Client: The target is a YtkA-like domain-containing protein from Photobacterium, possibly just one domain of it.

Its sequence is: MLYKYMIITLLVLMNSPSMASSTLPVIVKTSQHNITAEPIELPIILNKIHSWVIHIDDTTGQPVQGLEFQIKGGMPAHQHGLPTQPQLINEPKPGEYIIDGVKFNMYGKWQIELIDLNPNSQFHHKIEFDLDHDNTK

The starting minibinder, 72 residues long, is: DEELSELFIFLRFKIRGKFEELDAQGIIPSKENAQKILDEMKRIMKQNGVDDANILRGVKKTINFHYNYYRQ

In silico complex, binder last:
Amino acid sequence: MLYKYMIITLLVLMNSPSMASSTLPVIVKTSQHNITAEPIELPIILNKIHSWVIHIDDTTGQPVQGLEFQIKGGMPAHQHGLPTQPQLINEPKPGEYIIDGVKFNMYGKWQIELIDLNPNSQFHHKIEFDLDHDNTK
Amino acid sequence: DEELSELFIFLRFKIRGKFEELDAQGIIPSKENAQKILDEMKRIMKQNGVDDANILRGVKKTINFHYNYYRQ
């Protein structure tokens, strides 16, 4: 019922052959994890707080549940971070992590890091994407 | 499982909208504002037959993030 209207808002993924940047969702494959990350709704609007969904599986395709991590971000080409401190707010189903409080204040290449600060943890991943006009409308 | 995820995503969207409405009116959120938002999210959960501690915890974290964000 109400959630049906929300499903429609997650749809737009365009693959233009002339794109110069990475597309959404961002896919990261490591020796331990397969990660996909994308905003919950498109387009991304500059200076507007929004959420990302991140799926994390192990290399066998099984969801990795129960993670607690911090989010750091910034622009590698510029010496500044995200204008906010995004937070992991929920894992509503196994391996699906909702990050809230994401805000981008300029176009360009952004990096988002997912970091477990537990010194015994090896969980540390980087998600990079290019924010351009096609992503903002 | 999938229905709970979709409900949580909807609740997060509603929470963001409520704080954006206050901000658009020039209102800095009070604890009373945050409690009213929480009560509304609980009503929506009840209307959908959901009594789930993980969803409620996520709702509270979402509200707390936006409350603090708009008060800085």

Where does it sit?

Consultant: Its first and third helices lie across target strands and loops, where hydrophobic I40, I49, I89 and I98 mix with charged E41, K48, E96 and D100. All structures and outcomes here are model predictions, untested by experiment. Each candidate is made from, and compared with, the best design so far, the incumbent.

Client: True or false: relative to the start, E20D/F65A is predicted to favor binding.

Consultant: False; it is predicted to disfavor binding. Binder F65, on helix 3, rests against target Q87 and G101, while binder E20, on helix 1, grazes target K48. The candidate has no reliable pose. Removing the ring plausibly costs packing, but the shorter acid may also contribute.

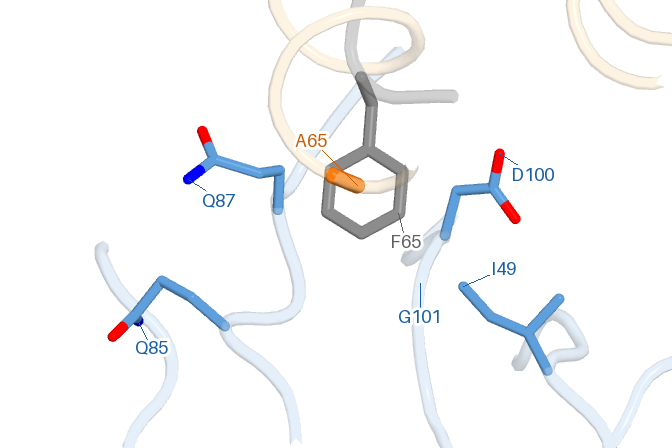
F65A near target Q87 and G101, with the old side chain gray, the new one orange and target residues blue. Throughout, dashed lines are the polar contacts of just the one model drawn; only those that persist from model to model count as bonds in the text.

Client: Is E3D/Y69D expected to enhance or reduce affinity?

Consultant: It is expected to reduce it. Binder E3, on helix 1, makes no lasting contact, but Y69, on helix 3, lies against target I49 and T84 and hydrogen-bonds to target K103. Aspartate probably cannot cover that surface, although the new pose is uncertain and neither substitution is isolated.

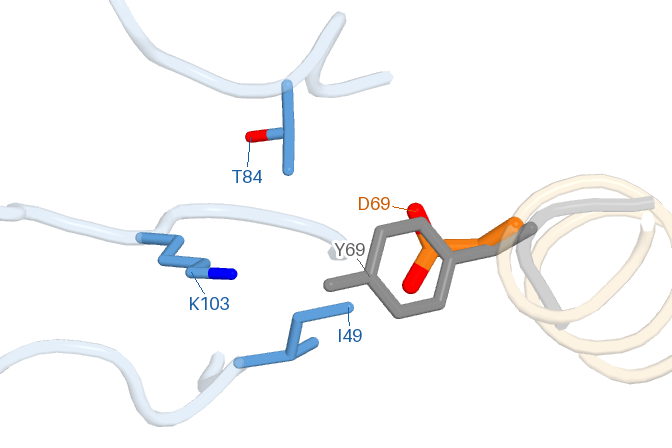
Y69D laid onto the incumbent's pose, beside target I49, T84 and K103.

Client: Say we put E20Y into the binder. Predicted gain, loss, or no real change in binding?

Consultant: A predicted loss. Tyrosine replaces the acid at the edge of target K48, and the binder can no longer be placed with confidence. A negative charge near that lysine may help even with little direct contact.

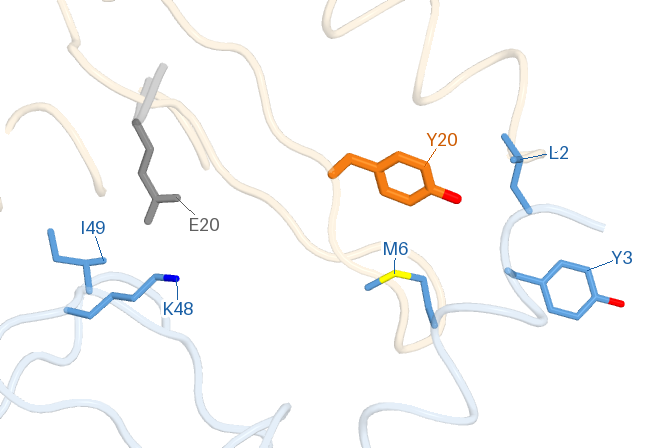
E20Y laid onto the incumbent's pose, near target K48 and I49.

Client: Does S5D/E20D give better predicted affinity than the incumbent has?

Consultant: No, poorer predicted affinity. Binder S5, on helix 1, touches target P92 and hydrogen-bonds to target E96. Aspartate might repel that glutamate, but there is no dependable pose to check, and the acid near target K48 is shortened too.

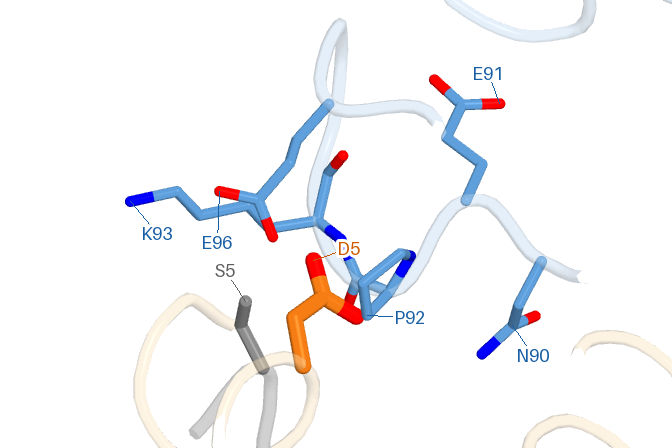
S5D laid onto the incumbent's pose, beside target P92, K93 and E96.

Client: Would E6K be preferred over the incumbent for engaging the target?

Consultant: Yes, it is predicted to bind far better, and it becomes the incumbent. Neither residue at this helix 1 position contacts the target steadily. Elsewhere, binder I55 gains contact with target P92, and binder Y69 loses target T84. That hardly explains so large an effect; perhaps the charge reversal suits the site's acidic residues.

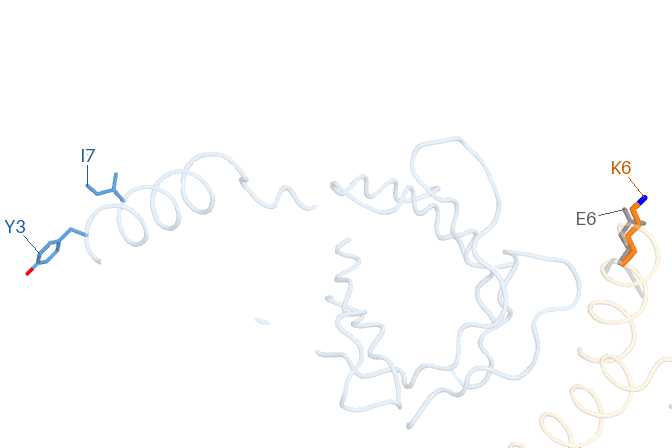
E6K, shown with target Y3 and I7.

Client: True or false: adding N54H is predicted to favor binding.

Consultant: False; modelled binding weakens. Binder N54, on helix 3, hydrogen-bonds to target N90 and the backbone of target E91. Histidine keeps those bonds and leans on E91, but binder R12 loses its packing and salt bridge with target D100. The ring may be accommodated at a cost elsewhere.

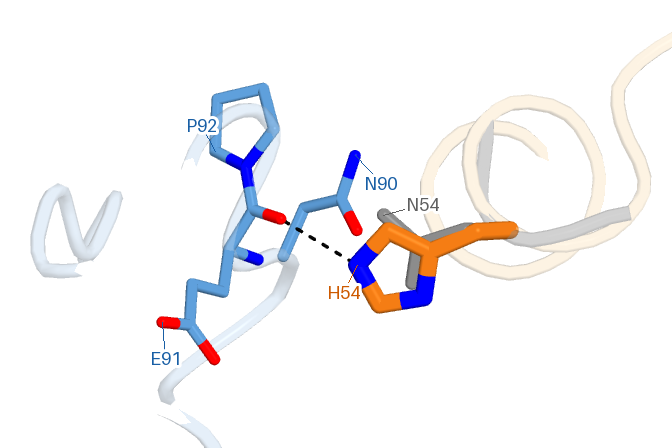
N54H beside target N90, E91 and P92.

Client: Is S5A/F13L expected to enhance or reduce affinity?

Consultant: A large reduction is expected. Alanine lacks the hydroxyl that binder S5 offers target E96, and leucine replaces a helix 1 ring lying against target I40 and E41. No trustworthy pose emerges, and either substitution could be responsible.

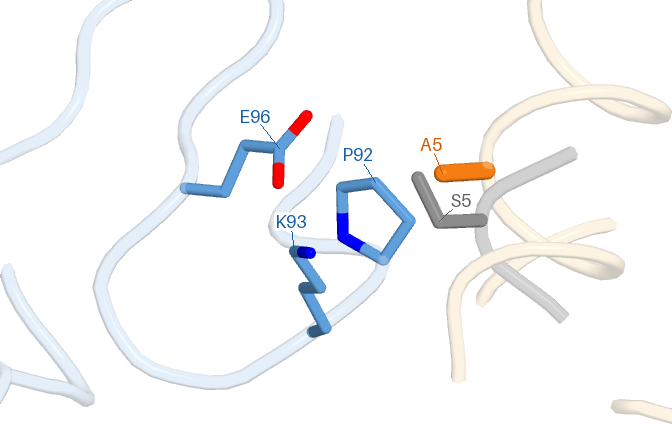
S5A beside target P92, K93 and E96.

Client: Say we introduce R12K. Gain, loss, or no real change in modelled binding?

Consultant: A large predicted loss. Binder R12, on helix 1, lies against target S51, I89 and D100, with a hydrogen bond to S51 and a salt bridge to D100. Lysine keeps the charge, yet its pose is unresolved, which suggests that positive charge alone does not satisfy this position.

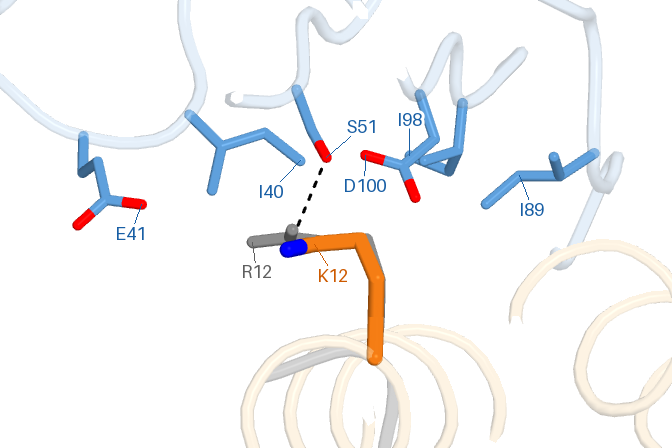
R12K among target S51, I89 and D100.

Client: Does S5T give better predicted affinity than the incumbent has?

Consultant: No, far poorer predicted affinity. Threonine keeps serine's contact with target P92 and its hydrogen bond to target E96, but loses target K93. Binder F8 also leaves target P92, and binder R12 trades target I89 for H50. The extra methyl group may nudge the helix out of a close fit.

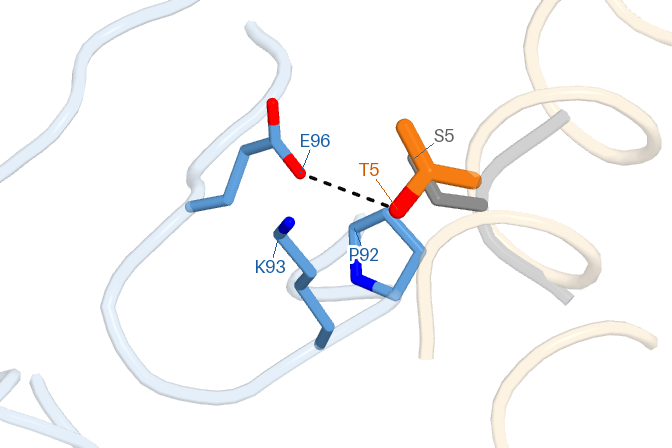
S5T beside target P92, K93 and E96.

Client: Would F65W be preferred over the incumbent?

Consultant: Yes, it is predicted to bind better, and it is carried forward with E6K. Phenylalanine touches target Q87 and G101; tryptophan spans target I49, T84, Q85 and G101 and hydrogen-bonds to the Q85 backbone. Binder Y69 regains target T84. The broader ring and its NH donor seem to outweigh losing binder R12's salt bridge to target D100 and binder F13's contacts with target I40 and E41.

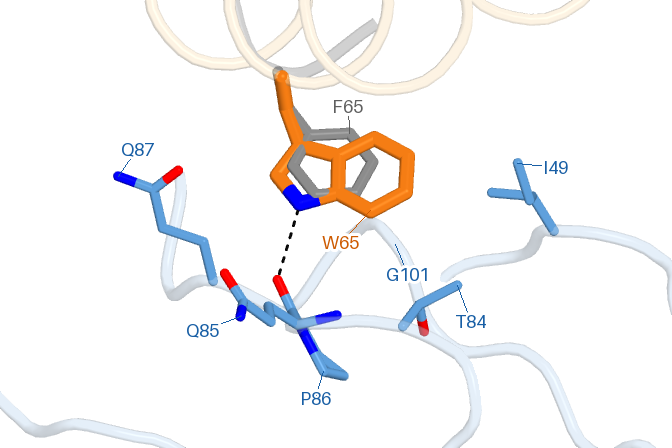
F65W among target I49, T84, Q85, Q87 and G101.

Client: True or false: E2D/G58Y is predicted to favor binding.

Consultant: False; it is predicted to disfavor binding strongly. Binder E2, on helix 1, forms a salt bridge with target K93, and binder G58, on helix 3, skims target I89 and N90. There may be no room for tyrosine in place of glycine, but the pose is uncertain and this pair cannot settle the blame.

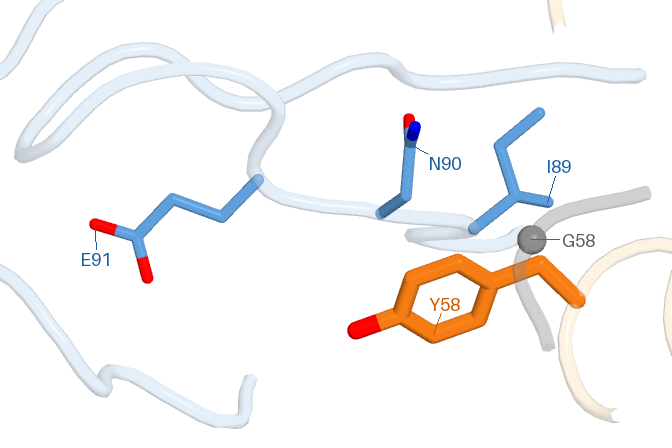
G58Y beside target I89, N90 and E91.

Client: Is R12V/D52S expected to enhance or reduce affinity?

Consultant: It is expected to enhance it, and both substitutions join the incumbent. Arginine here forms a salt bridge with target E41, hydrogen-bonds to target S51 and touches target I89 and D100; valine keeps only I89. Meanwhile binder F13 recovers target I40 and E41, and binder R16 settles against target I49. A compact hydrophobic residue may let its neighbors seat better, as long, charged lysine might not. Binder loop position 52 has no steady contact either way, but it sheds a negative charge, so the credit stays with the pair.

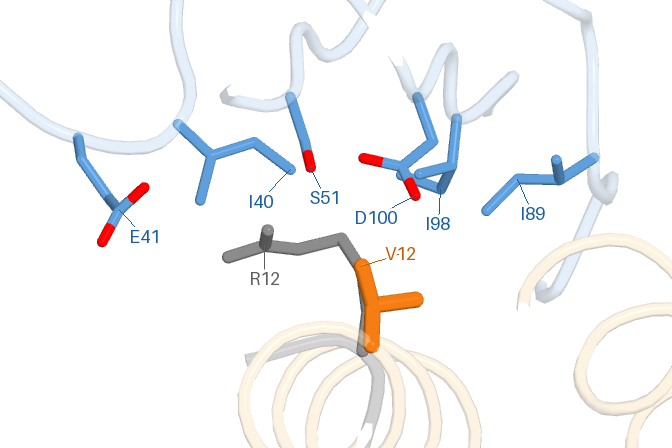
R12V among target E41, S51, I89 and D100.

Client: Say we make E2D alone. Predicted gain, loss, or no real change?

Consultant: No real change in predicted binding, so the incumbent stays. The shorter acid still pairs with target K93. This points to G58Y as the likely problem in E2D/G58Y, although the incumbent differs between those comparisons.

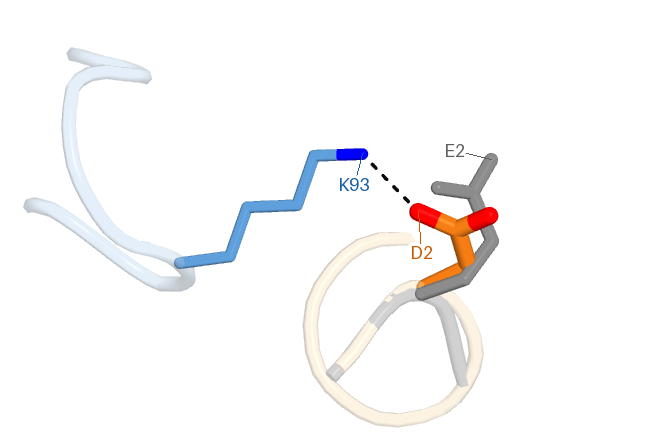
E2D beside target K93.

Client: Does N54Y/H66V give better predicted affinity than the incumbent has?

Consultant: No, poorer predicted affinity. Tyrosine still hydrogen-bonds to target N90 and E91 and adds packing there, but valine, on helix 3, loses histidine's hydrogen bond to target D100. Binder R16 moves from target E41 toward H50, S51 and D100, and binder E20 loses a salt bridge with target K48. Either substitution might drive this rearrangement.

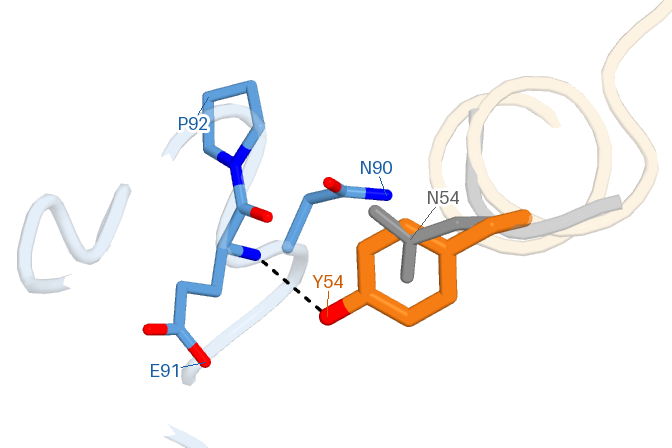
N54Y beside target N90, E91 and P92.

Client: Would W65N be preferred over the incumbent?

Consultant: No, the incumbent is predicted to bind better. Asparagine hydrogen-bonds to target D100 but gives up tryptophan's coverage of target I49, T84, Q85 and G101. Binder H66 picks up target I49, while binder V12, R16 and E20 lose contacts. New polar bonds apparently cannot replace the broad aromatic surface.

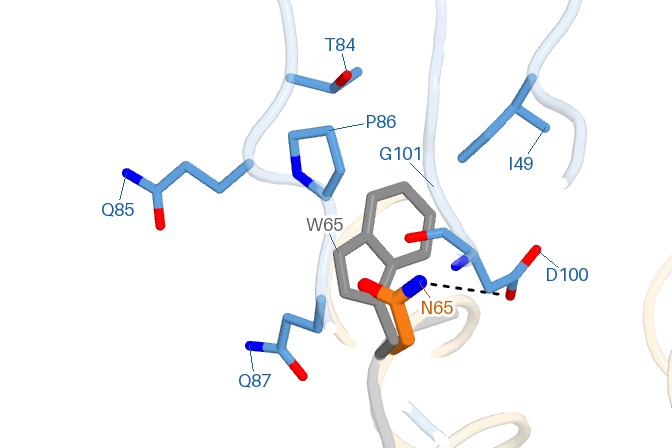
W65N among target I49, T84, Q85, D100 and G101.

Client: True or false: F8Y/R16E is predicted to favor binding.

Consultant: False; predicted binding is far weaker. On helix 1, binder F8 nestles among target I89, N90, P92 and I98, and binder R16 pairs with target E41 and touches target I49. In the candidate, the pose shifts and neither new residue holds a contact. A hydroxyl in a largely hydrophobic patch and an acid facing E41 are both plausible causes.

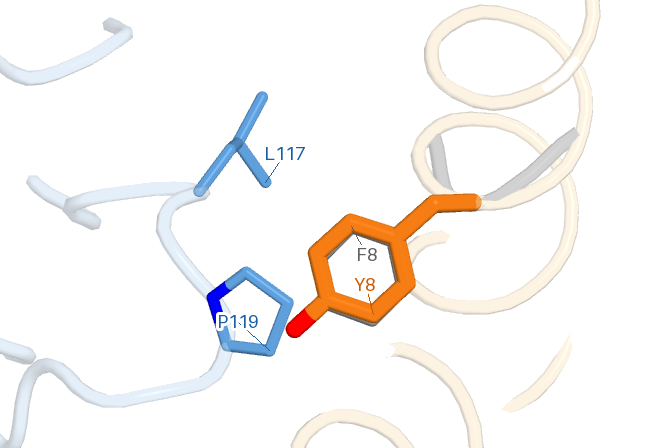
F8Y with the old binder laid onto the new pose, near target L117 and P119.

Client: Is N54K expected to enhance or reduce affinity?

Consultant: It is expected to do neither, so asparagine stays. Hydrogen bonds to target N90 and E91 persist, though binder S5 loses target K93 and binder I55 loses target P92. Histidine and tyrosine also bond to those partners, so a flexible chain may simply fit here more easily than a ring.

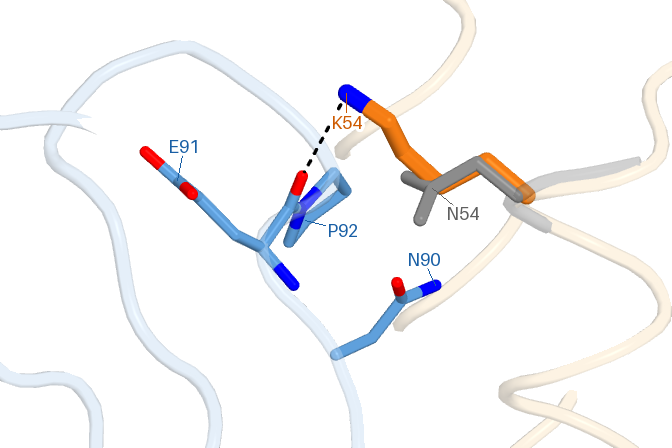
N54K beside target N90, E91 and P92.

Client: Say we introduce K61L. Gain, loss, or no real change in modelled binding?

Consultant: No real change is predicted, and lysine stays. Both residues rest on target I89 from helix 3, suggesting that lysine serves mainly through its hydrocarbon stretch. Packing of binder R16 against target I49 and binder W65 against target Q85 lapses without evident cost.

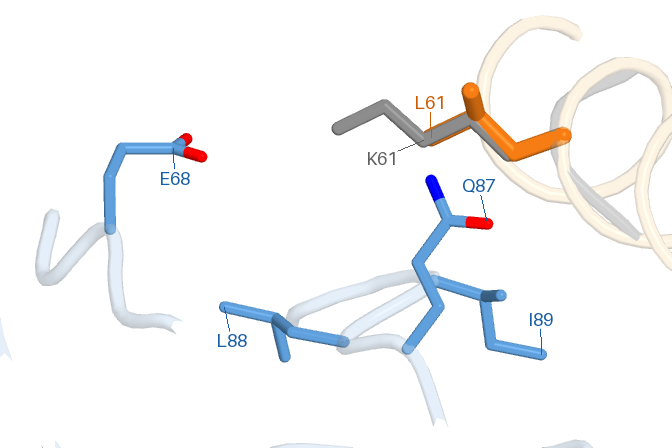
K61L near target Q87, L88 and I89.

Client: Which design comes out best overall?

Consultant: The one carrying E6K/R12V/D52S/F65W. It is predicted to bind far better than the start, with a confidently modelled interface.

Its sequence is: DEELSKLFIFLVFKIRGKFEELDAQGIIPSKENAQKILDEMKRIMKQNGVDSANILRGVKKTINWHYNYYRQ

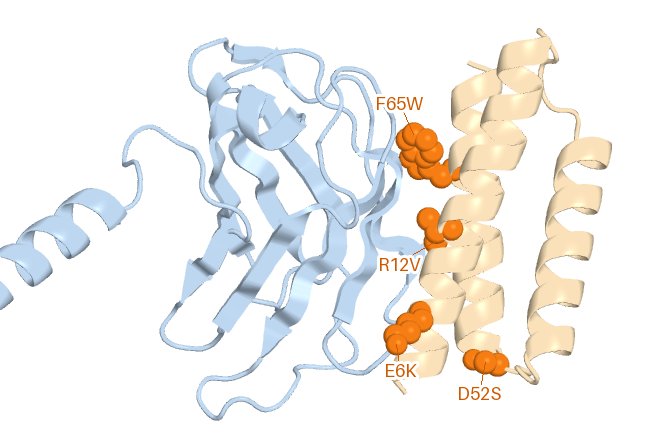
The whole final complex, with the target pale blue, the binder pale orange and side chains that differ from the start as orange spheres.

Client: What does this target want from a binder?

Consultant: The predictions favor a hydrophobic center, with binder F8, I9, V12 and F13 covering target I40, I89 and I98, supported by binder K61 and T62. They also favor broad aromatics, binder W65 and Y69, over target I49 and T84. Around these, the best design hydrogen-bonds through its S5, N54 and H66, and pairs its E2, R16 and E20 with target K93, E41 and K48, respectively. On the binder, lysine is strongly preferred to glutamate at 6, valine at 12 is favored together with serine at 52, and aspartate at 2, lysine at 54 and leucine at 61 are tolerated.

The predictions argue against giving the binder threonine at 5, lysine at 12, tyrosine at 20, histidine at 54 or asparagine at 65. With less certainty, because the evidence comes from paired substitutions, they also discourage bulk at 58, tyrosine at 8, valine at 66, and acids at 5, 16 or 69.